The site on this bacterial polymerase beta nucleotidyltransferase domain-containing protein poses a mixed chemical problem. Its largely helical surface sets aromatic and aliphatic side chains among charged ones, mostly basic, so a binder has to cover greasy patches without stranding charges away from water. The binder here is a nanobody (VHH). Nothing below comes from a measurement: every structure and every effect on binding is predicted.

Target sequence: MEGKIQNYFKGKKEIASVYLFGSFVSGKFTKASDVDLAVLFEHACMESAESLKEKYMSELGRILRKDIDIIVMNTAGEMLLNQIYKKGKPILNQNRKFEKIFRIKSFMVYSDFEIYLKQIQNHFIRKIMET

Starting nanobody: QVQLVESGGGLVQAGGSLRLSCAASGYTSSITELGWFRQAPGKEREGVAAMSAGSDITLYADSVKGRFTISRDKGKNTVYLQMDSLKPEDTATYYCAASADDEYGGRVTHWGQGTQVTVSS

Structure prediction before any mutation:
């Protein structure tokens, strides 16, 4: 399965990296996807990210005969990025420099103000976990 | 266990310079990112400058770009923030920060205690 996913994305210029991760607990009770992916897009492709995401889900779903869920890392919230980096398995990195820049960006916008973030993030986390 | 200790803060007039130092100790081989944050009274803490531990890649907040320089002594576990052309709005507590996660990065796992920088007009 990982090899097929890697081969699907390999060579796509818009894709900097891909992570495979399990379903997040909480909020996914009523929905199941067979494969959960996080995708980091190169900067120039962000206007197309949603249409490309839908294309990838459809094409990969057909190849793997599985339900595919894709998270766009470029717009993911801080808590979701932390989970992806902590629990995700890197399966493709085809732009190491951009990946390191994005990690530094995520580092620089990090916030540890739990109470404020919990009030706002509970809404966002619920929405993300439902997809 | 990584420990971060800042030094070099103080009072300086607008247009002046300061150099902050952050000494890292403990299991420093696990560090993937190092950087500086600042927090002014009544404001949220914000990232100022950061770098990858294993490369020359750096990033700066727009408000300090061209005035501040982050650097690291390759032979020591010390990161520096050279602050030039200081402005009163740079007044804040400055914190050294690190991501000490062998497999992953992109988040802060360790903070220093902070050092005060005050820029008078």
């Amino acid at each position: 399965m990982e090899g097929k996913i890697q081969n699907y994305f390999k060579g796509k210029k818009e894709i900097a990296s891909v992570y495979l991760f399990g379903s997040f607990v909480s909020g996914k009770f009523t929905k199941a996807s067979d494969v959960d992916l996080a995708v980091l897009f190169e900067h120039a492709c962000m206007e197309s990210a949603e249409s490309l995401k839908e294309k990838y889900m459809s094409e990969l779903g057909r190849i793997l005969r599985k339900d595919i869920d894709i998270i766009v890392m470029n717009t993911a919230g801080e808590m979701l990025l932390n989970q992806i980096y902590k629990k995700g398995k890197p399966i493709l990195n085809q732009n190491r420099k951009f990946e390191k820049i994005f990690r530094i960006k995520s580092f620089m916008v990090y916030s540890d103000f739990e109470i404020y973030l919990k009030q706002i993030q509970n809404h966002f986390i619920r929405k993300i976990m439902e997809t | 266990q990584v420990q971060l200790v800042e030094s070099g803060g103080g009072l300086v007039q607008a247009g002046g310079s300061l150099r902050l130092s952050c000494a890292a100790s403990g299991y420093t081989s696990s560090i993937t990112e190092l950087g500086w944050f600042r927090q002014a009274p009544g404001k949220e803490r914000e990232g100022v400058a950061a770098m990858s531990a294993g490369s020359d890649i750096t990033l700066y907040a727009d408000s300090v770009k061209g005035r501040f320089t982050i650097s690291r002594d390759k032979g020591k576990n010390t990161v520096y923030l050279q602050m030039d052309s200081l402005k009163p709005e740079d007044t804040a507590t400055y914190y050294c920060a690190a991501s000490a996660d062998d497999e992953y990065g992109g988040r802060v796992t360790h903070w220093g205690q902070g050092t005060q920088v005050t820029v008078s007009s």

Numbering runs sequentially along each chain and follows no antibody scheme. Target residues are always called such, and all others belong to the nanobody.

In the starting model, E33, F37, A50, S99 and V108 gather around target F107. In CDR2, I57 lies against target K97, K100 and I104, and L59 against target I104, K105 and M108. In CDR3, the backbone of G106 hydrogen-bonds to target S106 and F107, while Y104 rests on target Y85. Framework R45 forms a salt bridge with target D112.

## Mutant 1

G105→D/R107→K is predicted to impair binding relative to the starting design. Before the swaps, G105 grazes target Y85 and R103, and R107 leans on target N82. The mutant cannot be placed reliably on the target, so its contacts are unknown. Lysine keeps the positive charge, whereas aspartate adds a negative one and restricts a flexible glycine position, but either swap could be responsible.

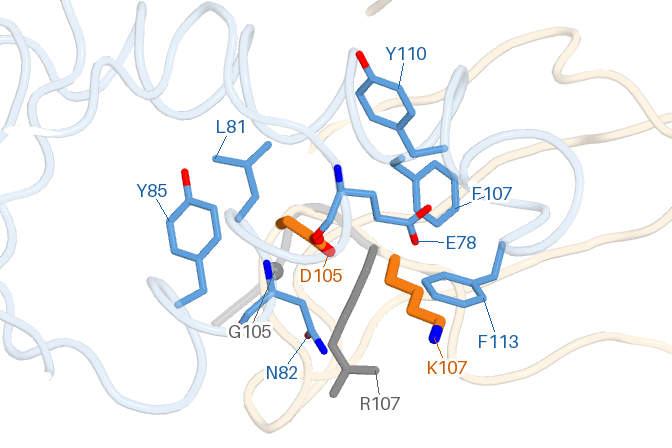
R107→K and G105→D near target E78, N82, Y85 and F107, with old side chains in gray, new ones in orange and target residues in blue. Throughout, dashed lines are the polar contacts of just the one model drawn; some don't hold up in repeat predictions, and the text doesn't count them.

## Mutant 2

Under S52→R/V108→Y, predicted affinity moves sharply downward. S52 only brushes target K100 and I104, while V108 sits against target F107, and no dependable binding mode emerges once they are replaced. Arginine may bring unwelcome charge toward the lysine, and tyrosine may be too large for the space valine occupies.

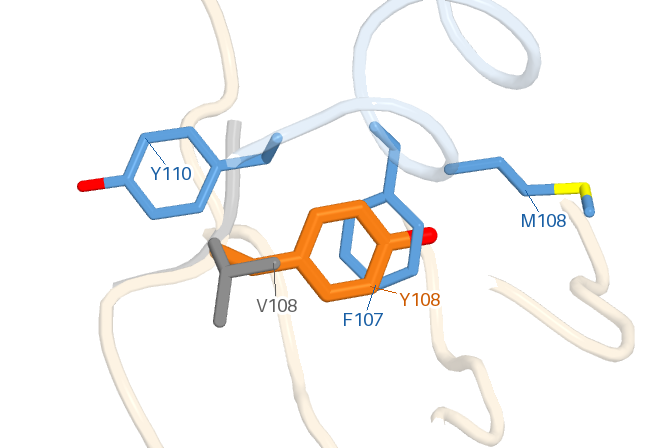
V108→Y laid onto the earlier design's pose, with target F107, M108 and Y110.

## Mutant 3

With L59→K/S99→T, modelled binding is greatly diminished. L59 originally covers target I104, K105 and M108, and S99 touches target F107. The mutant has no trustworthy placement. Plausibly, lysine fits poorly on a greasy patch beside another lysine, although threonine's extra methyl could also crowd the phenylalanine.

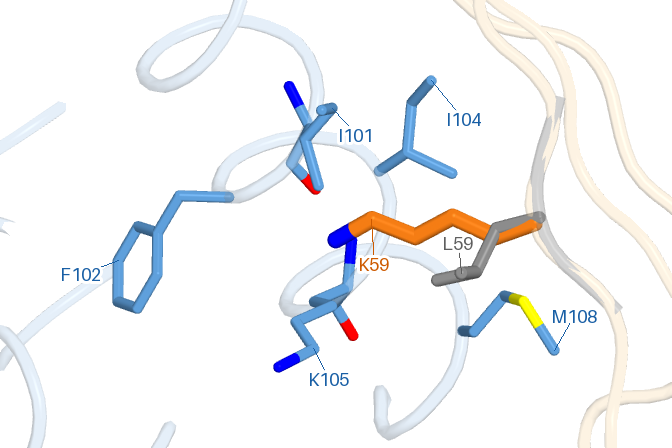
L59→K overlaid on the earlier pose, with target I101, I104, K105 and M108.

## Mutant 4

If I57→W/S99→D is tested, it is expected to come out far behind the best design so far, still the starting nanobody. I57 lies along target K97, K100 and I104, and S99 borders target F107; where their replacements would sit is unresolved. A carboxylate beside a nonpolar ring is likely to be costly, and tryptophan's bulk may add to the difficulty.

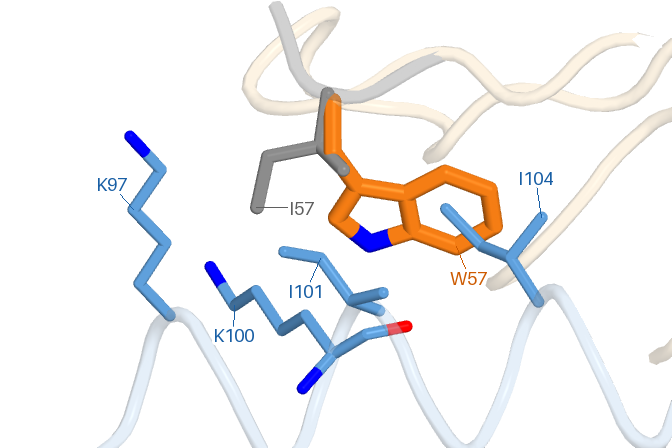
I57→W superimposed on the earlier pose, with target K97, K100, I101 and I104.

## Mutant 5

Versus the best design so far, I57→H/G106→T is predicted to bind worse. Histidine puts a more polar group where isoleucine meets target K97, K100 and I104. Threonine adds a branched side chain where the glycine backbone bonds to target S106 and F107. Without a credible complex, it is unclear which contacts suffer.

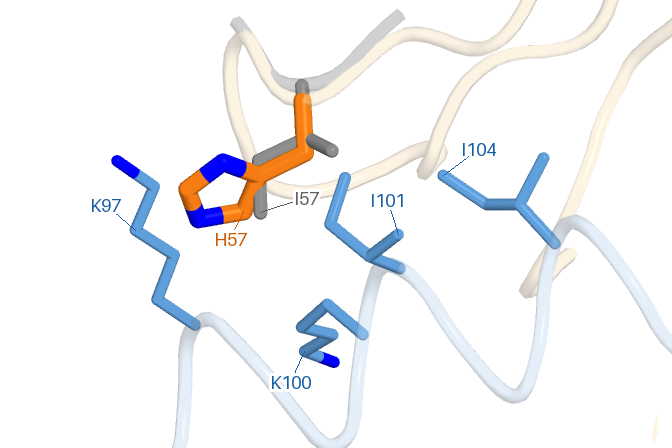
I57→H with target K97, K100, I101 and I104.

## Mutant 6

The computed outcome of I57→T/G106→F for engagement of the target is essentially no change. T57 touches target I101 and I104 but leaves the two lysines. F106 gives up glycine's backbone hydrogen bonds and instead nestles against target L81, Y85, S106 and Y110. Elsewhere, E33 gains a salt bridge with target R103, and Y104 loses its contact with target Y85.

Position 106 can thus hold a large side chain in the model. Gains and losses seem to cancel, and neither swap is kept.

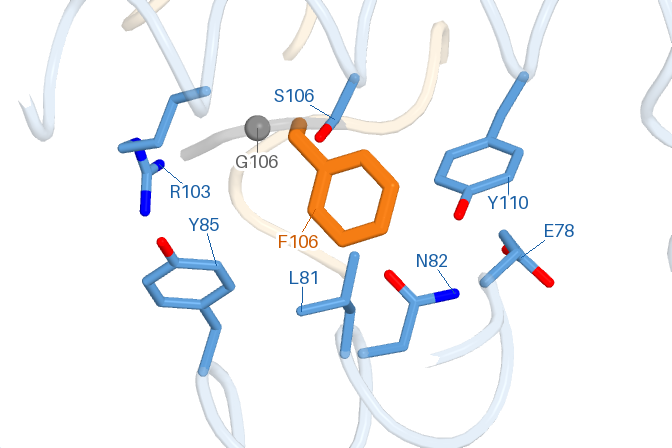
G106→F with target L81, Y85, S106 and Y110.

## Mutant 7

I57→W/S99→V is predicted to impair binding severely. The swaps again alter the contacts with target K97, K100 and I104 and with target F107, and again no convincing complex results. Valine is uncharged, so buried charge cannot explain both this mutant and mutant 4. Tryptophan may be too big, or position 99 may need serine's small size; the pairings cannot separate these readings.

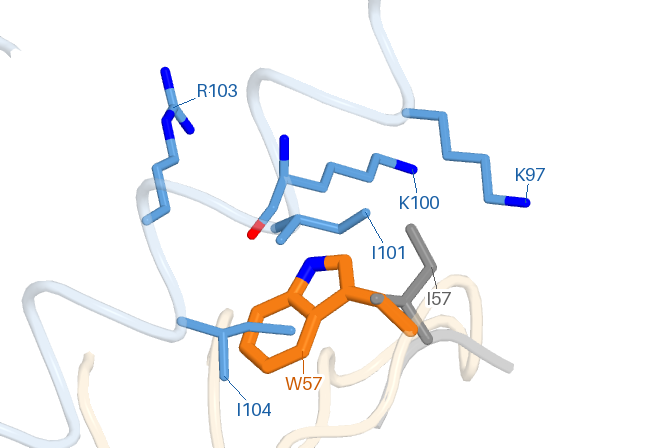
I57→W laid onto the earlier pose, with target K97, K100, I101, R103 and I104.

## Mutant 8

Under M51→P/G105→R, expected affinity falls steeply. M51 has only a glancing contact with target I104, as G105 does with target Y85 and R103, and the mutant's position is uncertain. Such light contacts do not explain the loss. Proline may distort the strand leading into CDR2, or the new arginine may be repelled by target R103.

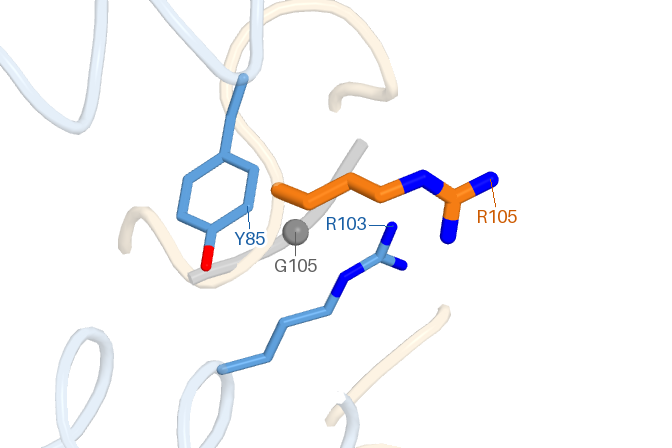
G105→R overlaid on the earlier pose, with target Y85 and R103.

## Mutant 9

For A97→T/G106→I, predicted binding is much diminished. A97 lies at the fringe of target F107, G106 makes its backbone bonds to target S106 and F107, and the mutant yields no reliable contacts. Since the larger phenylalanine is accommodated at 106 in mutant 6, size alone there is an unlikely cause. Isoleucine's shape, or threonine crowding the base of CDR3, could matter more.

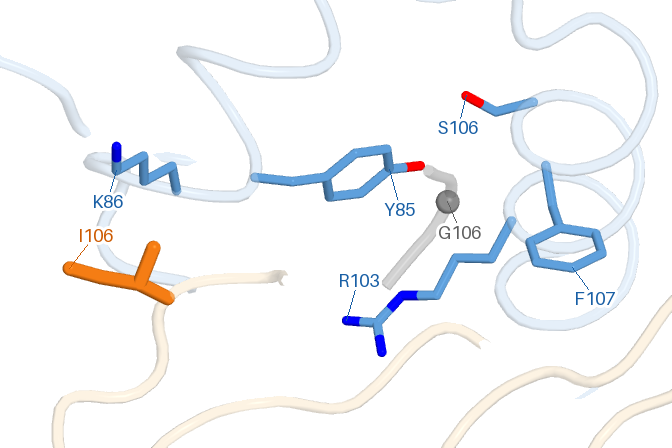
G106→I superimposed on the earlier pose, with target Y85, R103, S106 and F107.

## Mutant 10

If L34→P/R107→K is tested, it is expected to trail the best design so far. L34 in CDR1 scarcely reaches target F107, while R107 rests on target N82. The mutant settles into no clear binding mode. Proline removes a backbone hydrogen-bond donor and may disturb the fold. R107→K also appears in mutant 1, but never alone, so its own effect is unknown.

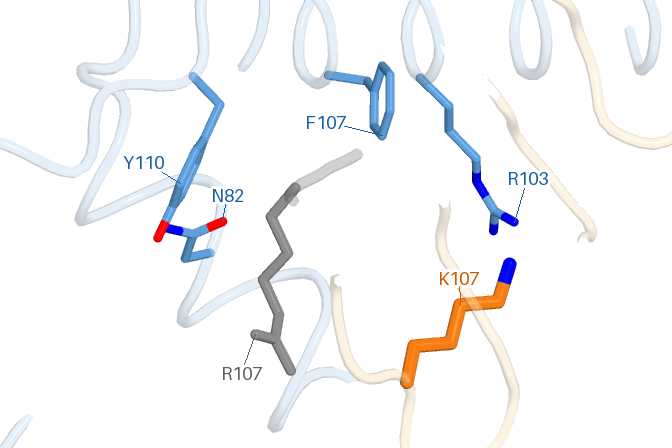
R107→K laid onto the earlier pose, with target N82, R103, F107 and Y110.

## Mutant 11

Versus the best design so far, S55→Q/R107→S is modelled to bind about equally well. Position 55 goes from skimming target K100 to having no consistent partner. S107 replaces arginine's packing against target N82 with a hydrogen bond, and D56 gains a salt bridge to target K100. A long cationic side chain therefore seems dispensable at 107, though the starting design stays in place.

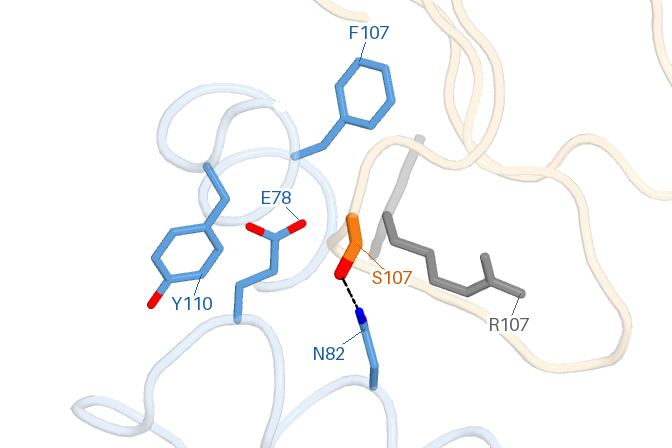
R107→S with target E78, N82, F107 and Y110.

## Mutant 12

The predicted outcome of L59→V/G106→V for engagement of the target is an improvement. V59 retains leucine's contacts with target I104, K105 and M108. V106 loses the hydrogen bond to target S106, but keeps the backbone bond to target F107 and adds side-chain contact with target L81, Y85 and R103. Framework W111 now meets target S111, while Y104 leaves target Y85.

Valine at 106 may help by adding nonpolar contact while preserving a backbone pairing that phenylalanine gives up, although the gain cannot be assigned to one swap. Both are carried forward.

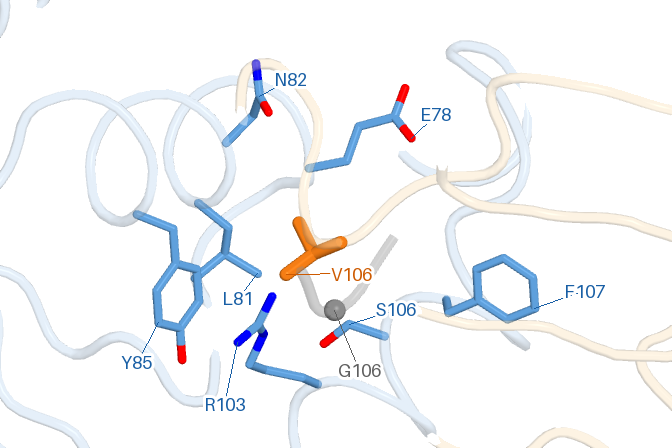
G106→V with target L81, Y85, R103, S106 and F107.

## Mutant 13

G54→D/R107→N is predicted to improve binding over mutant 12. G54 has no regular partner, whereas D54 forms a salt bridge with target K100. R107, which in mutant 12 pairs with target E78, becomes an asparagine that lies against target N82 and hydrogen-bonds to it through both side chain and backbone. E33 also gains contact with target R103 and I104.

One salt bridge is thus traded for another, with hydrogen bonds added. An acid plausibly suits this lysine-rich stretch, and two amides can exchange hydrogen bonds readily. Both swaps join the best design so far.

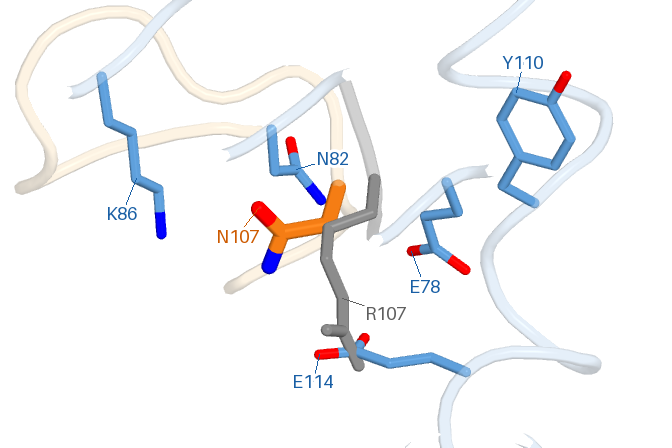
R107→N with target E78, N82, K86 and Y110.

## Mutant 14

Under I57→F/E103→G, computed affinity moves upward from mutant 13. F57 keeps isoleucine's contacts with target K97, K100 and I101 but drops target I104. E103 in CDR3 only grazes target Y85 and K86, while G103 makes a backbone hydrogen bond to target R103. N107 loses its packing against target N82, though a hydrogen bond remains.

Glycine may let the loop bend toward the target, and a flat ring may lie well along the lysines' hydrocarbon stems. Their separate contributions are unknown, and both are kept.

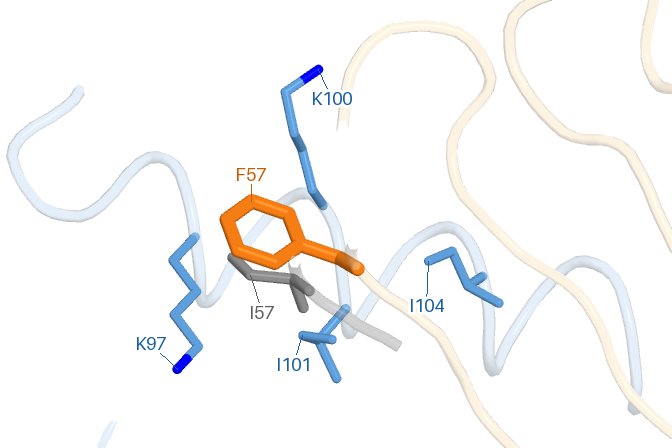
I57→F with target K97, K100, I101 and I104.

## Mutant 15

With T58→W/S99→G, predicted binding is diminished relative to mutant 14. Despite its size, W58 stays as marginal to target I101 and I104 as threonine, and G99 retains little of serine's contact with target F107. V106 gains contact with target Y110 but loses its backbone bond to target F107. The bond from G103 to target R103 and the contact of Y104 with target K86 also disappear. This suggests that S99 helps hold CDR3 in shape, though tryptophan may contribute to the loss. Neither swap is kept.

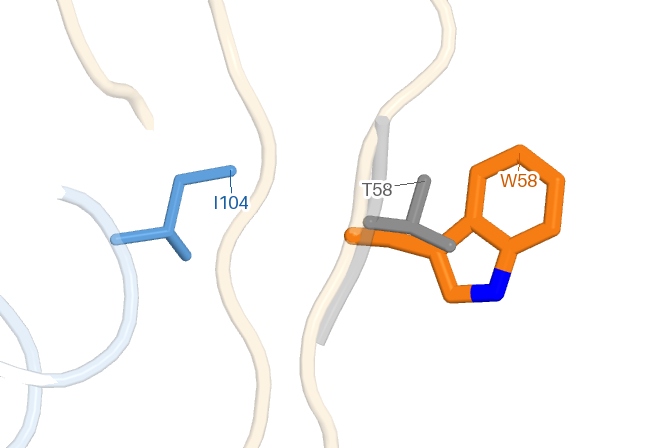
T58→W with target I104.

## The resulting design

Mutant 14 is the best overall, carrying G54→D/I57→F/L59→V/E103→G/G106→V/R107→N. It is predicted to bind far better than the start, with moderate confidence in the modelled interface.

Final sequence: QVQLVESGGGLVQAGGSLRLSCAASGYTSSITELGWFRQAPGKEREGVAAMSADSDFTVYADSVKGRFTISRDKGKNTVYLQMDSLKPEDTATYYCAASADDGYGVNVTHWGQGTQVTVSS

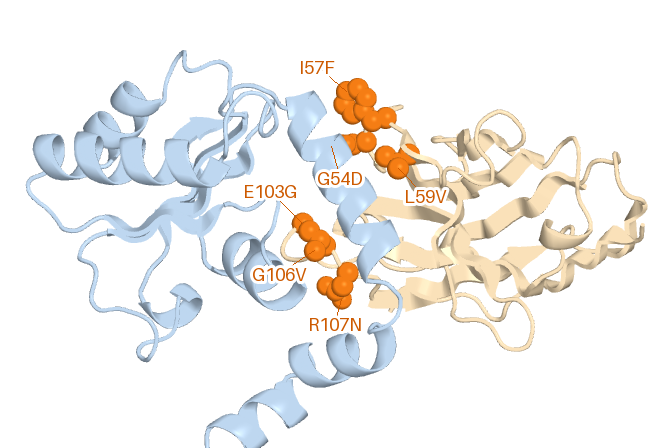
The whole final complex, with the target in pale blue, the nanobody in pale orange and side chains that differ from the start as orange spheres.

## What this target wants

The predictions favor a close enclosure of target F107 by E33, F37, A50, S99 and V108, with E33 also forming a salt bridge to target R103. Along CDR2 they favor an acid at 54 facing target K100, phenylalanine at 57, and an aliphatic residue at 59 over target I104 and M108. In CDR3 they favor glycines at 103 and 105, whose backbones bond to target R103, and a neutral hydrogen-bonding side chain at 107 for target N82. Valine at 106 covers target L81 and Y85 while pairing with the backbone of target F107. One possible liability remains in framework E44, which sits near the like charge of target D112.

Because all swaps come in pairs, the warnings are inferences. The predictions favor leaving S99 alone and avoiding extra bulk at 97 and 108, tryptophan at 57, prolines at 34 and 51, either charge at 105, and positive charge at 52 or 59, where the nanobody faces the target's lysines.